Tuning an antibody against an IS110-like transposase domain

The starting design is an antibody Fv modelled against the transposase IS110-like N-terminal domain-containing protein from Fervidobacterium thailandense. Its heavy chain makes most of the contact, with the light chain along the edges. Every structure and every binding outcome here comes from computation, not experiment.

Target: MLFVGVDISTTKFDVAVINQQFKFITSKSFPFNSDGFSEFITFLKKFNEPLTIAMEASGSFTLNLFEFLNEHNFNVFILHPSSLFRQKAFHPKIKN

Starting design: VH: EVQLVESGGGLMRPGGSLKLSCAASGFIVGNAHMSWVRQTPEKRLEWVAYISPYEGETYYADTEKGRFTISRDNAKNTLYLQLSSLKIEDTAMYYCVRIKRFFREFKYWGQGTSVTVSS VL: DIKMTQSPSSMYASLGERVTFTCKASQDVSDILSWFQQRPGKSPKTLIYRAEFLDDGVPSRFSGSGSGQDYSLTISSLEYEDMGVYFCLQLKSAPLTFGGGTKLELK

Folding the sequences together gives this model.
């Protein structure tokens, strides 16, 4: 299983891929538009492991990408933003 | 394109107060992990303060000892650092920084604004 | 607090040389370490994050390595635009702490 963290800006989003040992695997940036969303799906399909995708709440920007990923049957979660200095904020664990 | 532009620095005497600004574009400051970092005249970099997205939890370096306040105004998309009870050792270039949480990276730095405290 | 110690504090090197800077942490930082370049008169610029990954647009002559407490930044073939000061930063735990910097000057 790989963890995929998404950092959203107004014109692009940045993606980090981290393994279960919290080792950083790779990253890539995509434009925040339909082309970038399609490129992101292609990027995700290159991995031969189950993916868990997490992004911090960022209003309508987050919802747009969240809905797109759900429509393509990815396991995606919106996290409540928290400080970097809380114990869990430094370890990207998926909460449920 | 992400940009951070600091302003509000100046020449101050000890005990004075000053409010620094960091105008942001290319992202919503209230949705970001933001920090202030300063560089002393000896060129040492020091972390000063941090504010979390949305809830706005704040953390400060021990050297500030309650004299500085980080805040933001989402309507103006601007980050602030209120400096109070200034000391000569607060003389530095102050930088605004955006942190990418999942990358653990100080990704975007502003150009800095200079604060000089002298008697 | 995690203390970050950089060495050397300064060095002179010639164009085309391979140079290596070191950064030692007082305790394990689990590869959550960044390297920055500061050219004269400019703000710091991120080179490396998570010990080994190049930030966007950083030339491939830069590389980061290390683990645990011991980290290195290498420039494989020095170019004139590489003059400046190089800093490491740990982002594992608050307070966030920088190394003292390594000043690189061309001969």
């Amino acid at each position: 299983m790989l963890f995929v963290g998404v950092d959203i800006s107004t014109t692009k989003f940045d993606v980090a891929v981290i393994n279960q040992q919290f080792k950083f695997i790779t990253s890539k940036s995509f434009p925040f538009n339909s082309d970038g969303f399609s490129e992101f799906i292609t990027f995700l399909k290159k991995f031969n492991e189950p993916l868990t995708i997490a992004m911090e709440a960022s209003g309508s920007f987050t919802l747009n990408l969240f809905e797109f990923l759900n429509e393509h049957n990815f396991n995606v979660f919106i996290l409540h933003p928290s400080s970097l200095f809380r114990q869990k904020a430094f370890h990207p664990k998926i909460k449920n | 394109e992400v940009q951070l532009v600091e302003s509000g620095g100046g020449l101050m005497r000890p005990g004075g107060s000053l409010k620094l600004s960091c105008a942001a574009s290319g992202f919503i400051v209230g949705n970001a992990h933001m920090s202030w970092v300063r560089q002393t005249p000896e060129k040492r970099l020091e972390w000063v303060a941090y504010i979390s997205p949305y809830e706005g939890e704040t953390y400060y370096a021990d050297t500030e000892k309650g004299r500085f306040t980080i805040s933001r105004d989402n309507a103006k998309n601007t980050l602030y650092l209120q400096l109070s009870s200034l000391k000569i050792e607060d003389t530095a270039m102050y930088y605004c920084v955006r942190i990418k949480r999942f990358f653990r990276e100080f990704k975007y730095w502003g150009q800095g604004t200079s604060v000089t405290v002298s008697s | 607090d995690i203390k970050m110690t950089q060495s050397p504090s300064s060095m002179y090197a010639s164009l085309g040389e391979r140079v290596t800077f070191t950064c030692k942490a007082s305790q394990d930082v689990s590869d959550i370490l960044s390297w920055f370049q500061q050219r004269p008169g400019k703000s710091p610029k991120t080179l490396i994050y998570r010990a080994e990954f190049l930030d966007d647009g950083v030339p491939s002559r830069f590389s980061g390595s290390g683990s645990g407490q011991d980290y290195s930044l290498t420039i494989s073939s020095l170019e004139y635009e590489d003059m400046g000061v190089y800093f490491c930063l740990q982002l594992k735990s608050a307070p966030l702490t920088f190394g003292g910097g390594t000043k690189l000057e061309l001969k």

Numbering runs sequentially along each chain. Heavy-chain CDR-H3 lies against the target's strands, meeting acidic D14 and E56, while CDR-H2 covers target P81 through R86. The light chain touches target F24 and F85. Each step is compared with the working design, the best so far.

What does heavy-chain R104W do? Prediction: it is computed to be neutral and is not kept. The CDR-H3 arginine has no stable contact, whereas tryptophan rests on target L84. Small contacts with target S83 and I25 disappear elsewhere, perhaps offsetting that gain.

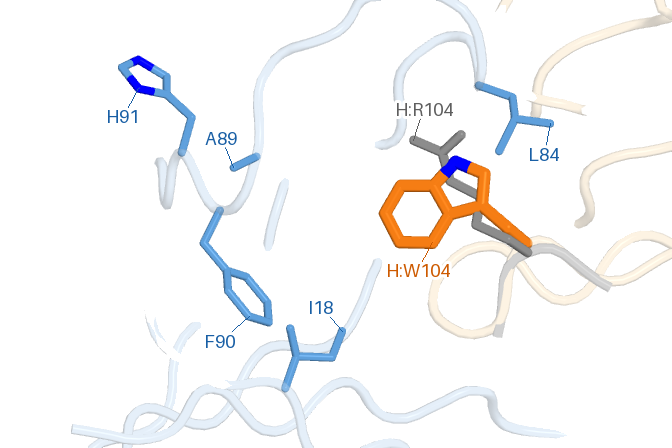
Heavy-chain R104W near target L84 and F90, with the old side chain gray, the new one orange and target residues blue. Here and below, any dashes link polar atoms that lie close in one sampled model; the text follows the consensus of the predictions, so the two can differ.

How does heavy-chain K100R fare? Prediction: the mutation is computed to be favorable and joins the working design. Both side chains form a salt bridge with target D14. Arginine loses the packing on target D7 and approaches the positive K12, so the contacts don't explain the gain, though its broad charged group may suit D14 better.

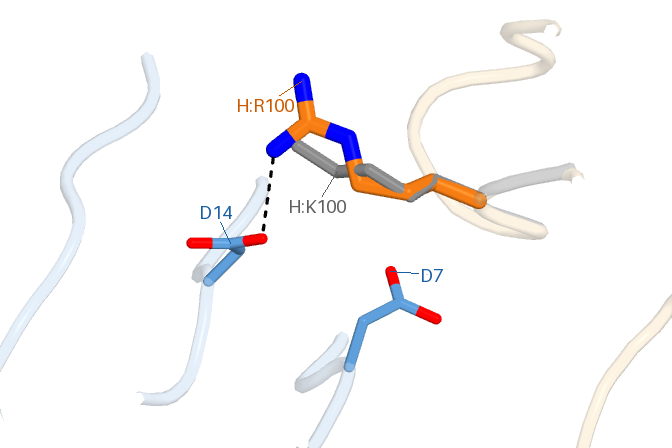
Heavy-chain K100R with target D7 and D14.

What about heavy-chain R104Y? Prediction: a neutral result, so arginine stays. In the updated design, R104 touches target L84 and hydrogen-bonds to its backbone. Tyrosine trades that bond for packing on target F22, apparently an even exchange.

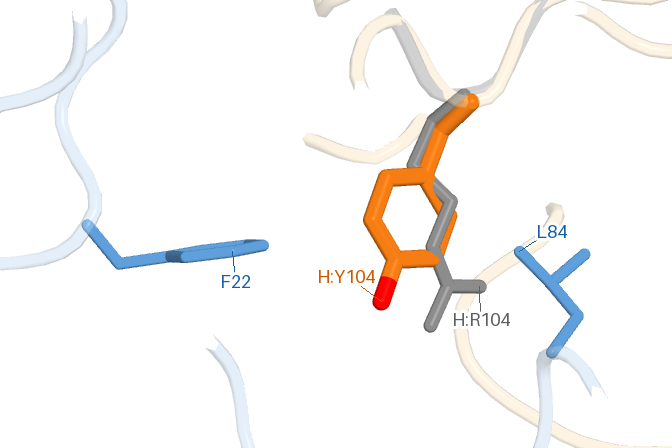
Heavy-chain R104Y with target F22 and L84.

What happens with heavy-chain R101Q+F102L? Prediction: the pair is computed to be strongly unfavorable. R101 normally forms a salt bridge with target E56, and F102 lies on strand residues G5 and V6. The mutant cannot be placed reliably, so its contacts are unknown and neither mutation can be singled out.

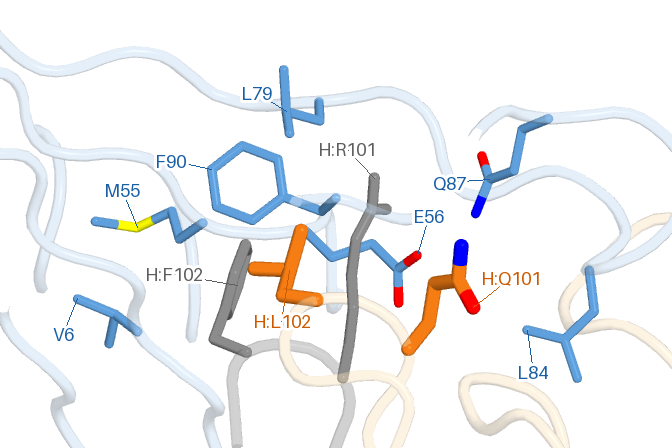
Heavy-chain R101Q+F102L with target V6, E56 and L84.

And heavy-chain F103L + light-chain F53E? Prediction: unfavorable, and both are dropped. F103 spreads over target D14, V15, A16, F24 and S27, while leucine reaches only A16 and F24. Light-chain E53 keeps target F24 but loses I25. New backbone bonds to target D7 apparently cannot make up for the missing aromatic surface.

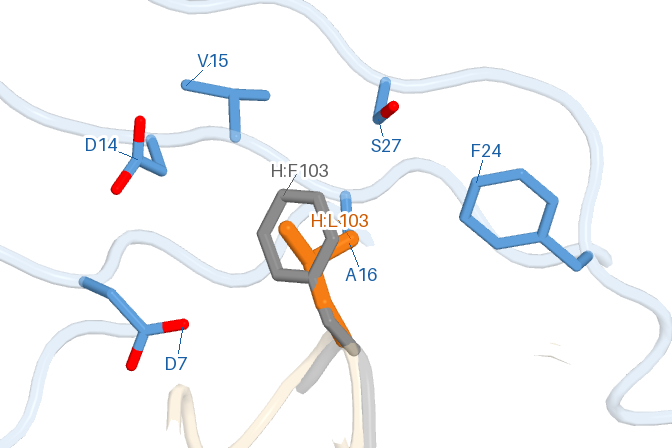
Heavy-chain F103L with target D14, V15, A16, F24 and S27.

What comes of heavy-chain F103Y? Prediction: it is computed to be neutral, and phenylalanine remains. Tyrosine covers most of the same strand surface, giving up target F24 but hydrogen-bonding to the V15 backbone. Either flat ring seems to fit.

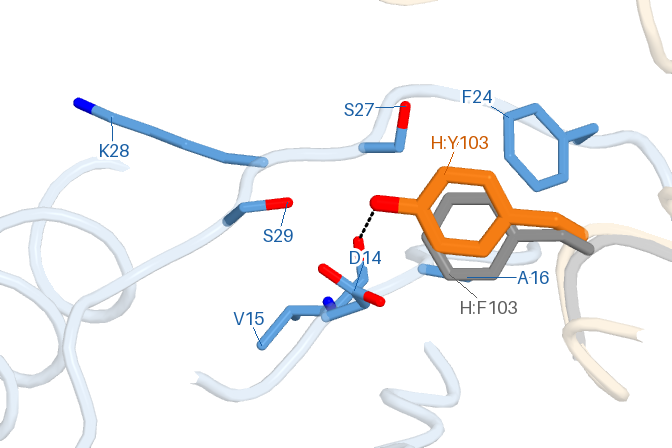
Heavy-chain F103Y with target V15, A16, F24 and S27.

How do heavy-chain Y50L+P53Y perform? Prediction: together they are computed to be very unfavorable. Y50 in CDR-H2 lies across target S83, L84 and F85 and bonds to the L84 backbone, whereas leucine only grazes the patch. Y53 keeps proline's contact with target P81 and adds A57, but neighboring contacts with H80 vanish. Either mutation could contribute.

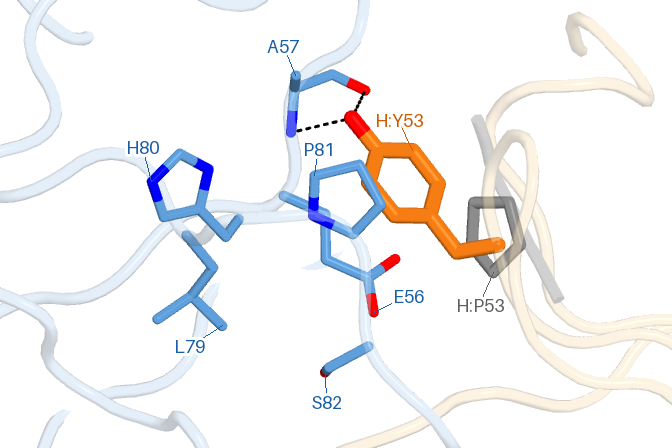
Heavy-chain P53Y with target A57, H80 and P81.

What is the effect of light-chain D56E? Prediction: no real change, and it is set aside. The CDR-L2 aspartate just brushes target S29, while the longer glutamate reaches K12 for a salt bridge. An exposed ion pair may do little more than repay the water it displaces.

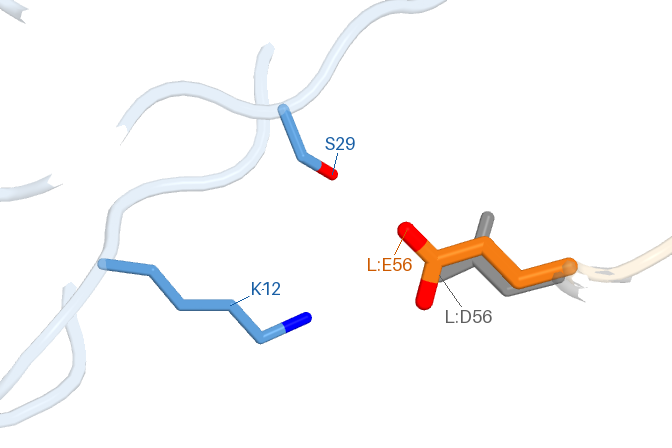
Light-chain D56E with target K12 and S29.

Where does heavy-chain Y50S lead? Prediction: this mutation is computed to be unfavorable. Serine holds none of tyrosine's contacts with target S83, L84 and F85, and heavy-chain H33 and S52 lose packing too. This isolates position 50 and suggests that the ring's reach and its hydroxyl bond matter.

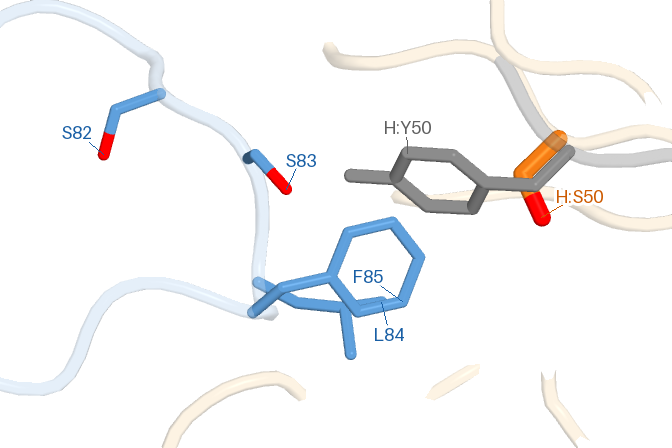
Heavy-chain Y50S with target S83, L84 and F85.

What follows from heavy-chain R101S + light-chain R50Y? Prediction: a large unfavorable shift. Serine hydrogen-bonds to target E56 but loses the salt bridge and the packing on L84. Light-chain residue 50 moves from target F24 to K93, and heavy-chain F103 slips off F24 and S27. The lost charge pair is a plausible cause, but the effects cannot be separated.

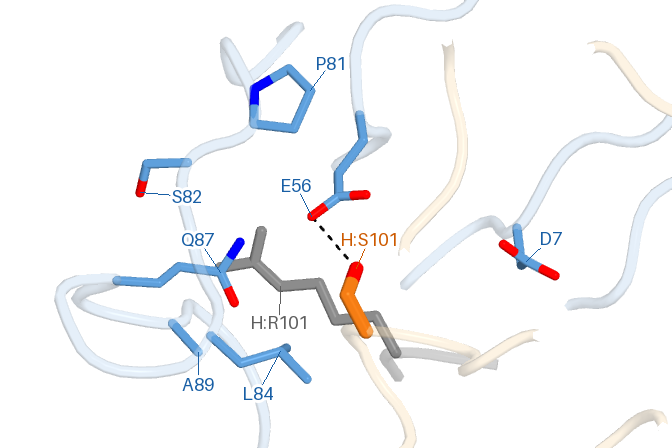
Heavy-chain R101S with target D7, E56 and L84.

How about heavy-chain Y54H? Prediction: the swap is computed to be neutral and is not adopted. Tyrosine sits on target H80 and P81. Histidine keeps P81 and exchanges H80 for packing and a backbone hydrogen bond at A57, so this loop seems to accept either ring.

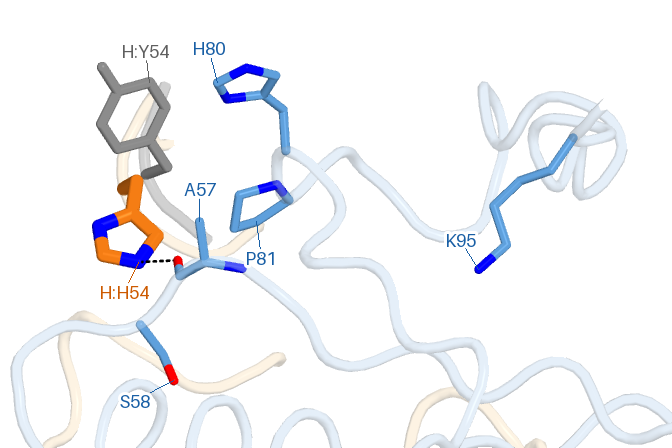
Heavy-chain Y54H with target A57, H80 and P81.

What does heavy-chain R104W do with R100 in place? Prediction: neutral again, leaving the working design unchanged. Tryptophan packs against target L84, H91 and P92 but gives up arginine's bond to the L84 backbone. Extra aromatic contact here brings no computed benefit.

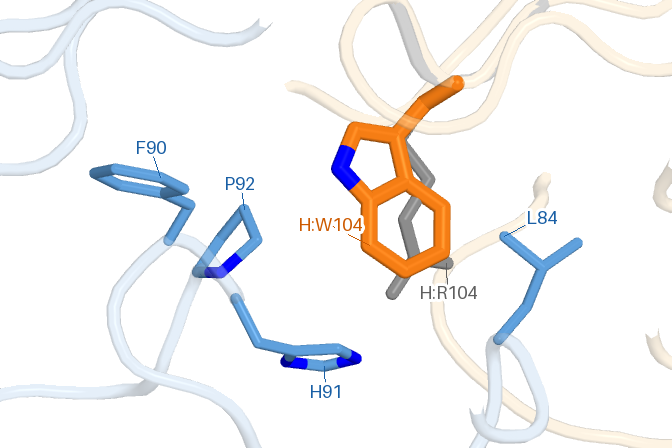
Heavy-chain R104W with target L84, H91 and P92.

How does light-chain S93F turn out? Prediction: it is computed to make little difference, so serine stays. Both residues merely skim target F85 from CDR-L3, and the larger ring apparently finds nothing more to cover.

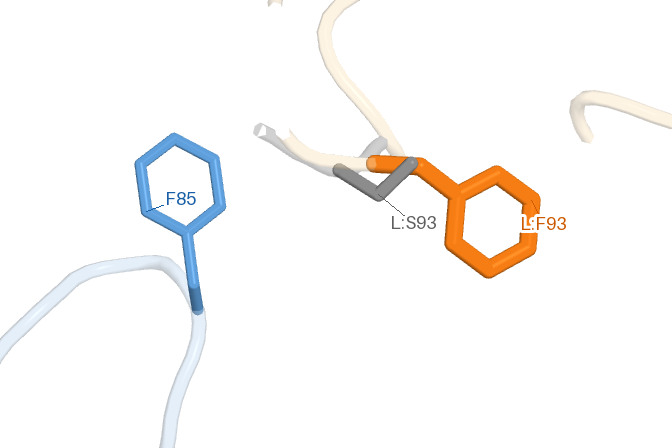
Light-chain S93F with target F85.

What happens with heavy-chain N31D? Prediction: favorable, and it is carried forward. The CDR-H1 asparagine packs on target S58 and bonds to its backbone. Aspartate keeps the packing and bonds to the serine side chain instead. A charged acceptor may make a stronger partner for that hydroxyl.

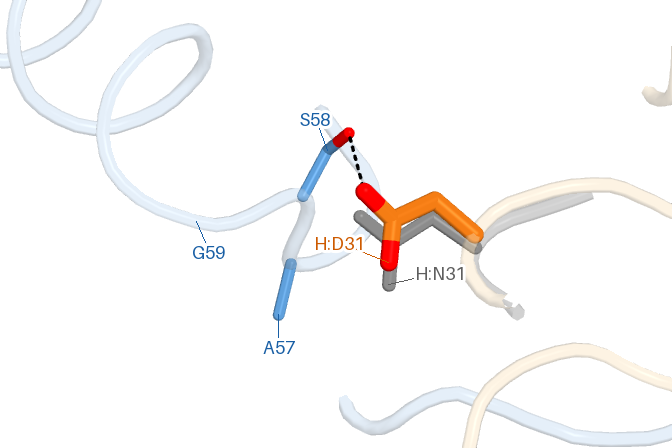
Heavy-chain N31D with target A57, S58 and G59.

What about heavy-chain R101Q+F102Y? Prediction: the combination is computed to be unfavorable. Glutamine replaces the salt bridge to target E56 with hydrogen bonds to E56 and Q87, and leaves L84. Tyrosine keeps target G5 and V6, trading L79 for F90. Every pair that removes R101 has suffered, which points to its charge without isolating it.

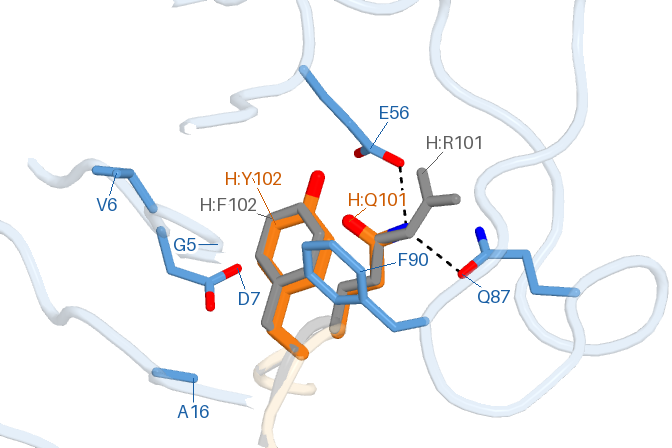
Heavy-chain R101Q+F102Y with target G5, V6, E56, Q87 and F90.

How do heavy-chain F27L+R98G fare? Prediction: this pair is computed to be favorable, and both are kept. Residue 27 is a marginal contact for target T10 either way, and glycine gives up arginine's hydrogen bonds to target I8 and S9. However, heavy-chain I28 now packs on T10, and F102 gains packing and a backbone bond at target D7. Less bulk may let the loops settle closer, though neither mutation can take the credit alone.

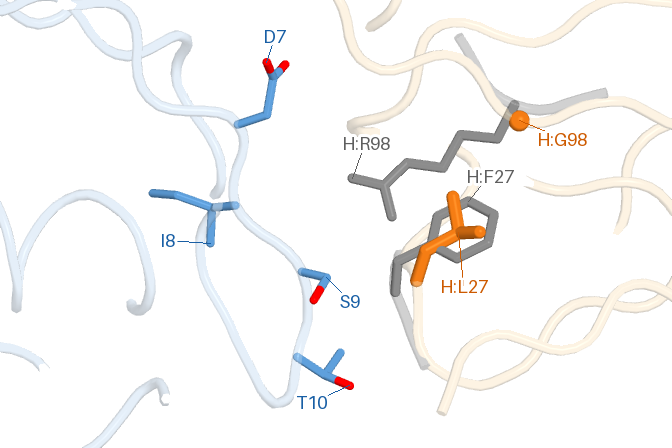
Heavy-chain F27L+R98G with target D7, I8, S9 and T10.

What comes of light-chain L96P? Prediction: a favorable change, which enters the working design. Proline packs on target F85 as leucine did. Heavy-chain W47 now reaches F85 too, and F102 regains target L79, although contacts with S83 and L84 are lost elsewhere. The compact ring may let F85 nestle between the chains.

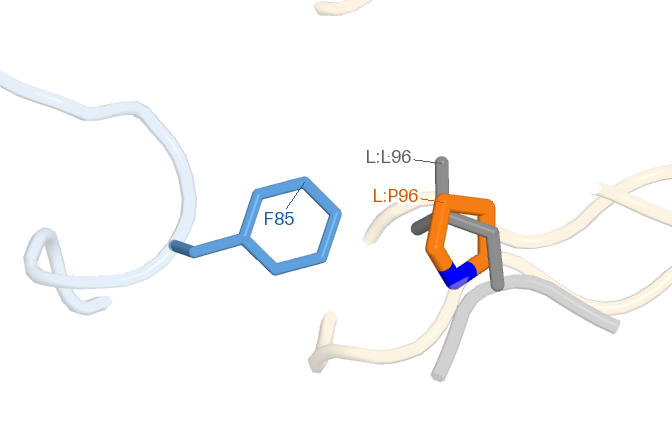
Light-chain L96P with target F85.

And heavy-chain E57P? Prediction: it is computed to be neutral, and glutamate stays. The salt bridge from CDR-H2 to target R86 disappears, and proline hardly reaches S83. That bridge seems to contribute little.

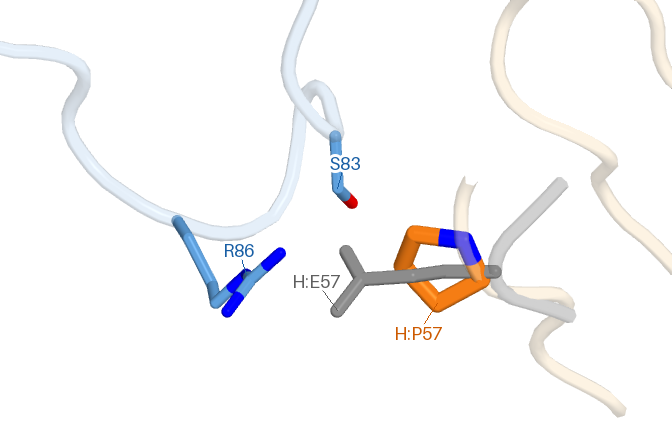
Heavy-chain E57P with target S83 and R86.

The best design carries heavy-chain F27L+N31D+R98G+K100R and light-chain L96P. Its interface is confidently modelled, and it is predicted to bind far better than the start.

Final design: VH: EVQLVESGGGLMRPGGSLKLSCAASGLIVGDAHMSWVRQTPEKRLEWVAYISPYEGETYYADTEKGRFTISRDNAKNTLYLQLSSLKIEDTAMYYCVGIRRFFREFKYWGQGTSVTVSS VL: DIKMTQSPSSMYASLGERVTFTCKASQDVSDILSWFQQRPGKSPKTLIYRAEFLDDGVPSRFSGSGSGQDYSLTISSLEYEDMGVYFCLQLKSAPPTFGGGTKLELK

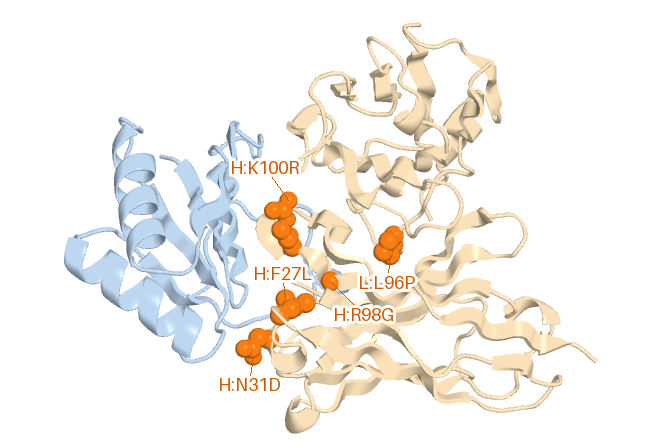
The final complex, with the target pale blue, the binder pale orange and side chains that differ from the start as orange spheres.

The predictions favor an interface built on CDR-H3 and heavy-chain Y50. They favor arginines at heavy-chain 100 and 101, facing target D14 and E56, and aromatic rings at 102 and 103 against the strands, with tyrosine acceptable at 103. Target S83 to F85 is best served by heavy-chain Y50 and a compact proline at light-chain 96, and target S58 by aspartate at heavy-chain 31. Smaller residues at heavy-chain 27 and 98 are favored as a pair.

The predictions argue against shrinking heavy-chain Y50 and, on evidence from paired mutations only, against removing the charge at 101 or the rings at 102 and 103. Aromatics at heavy-chain 104 or light-chain 93, and salt bridges from heavy-chain 57 or light-chain 56, make little computed difference.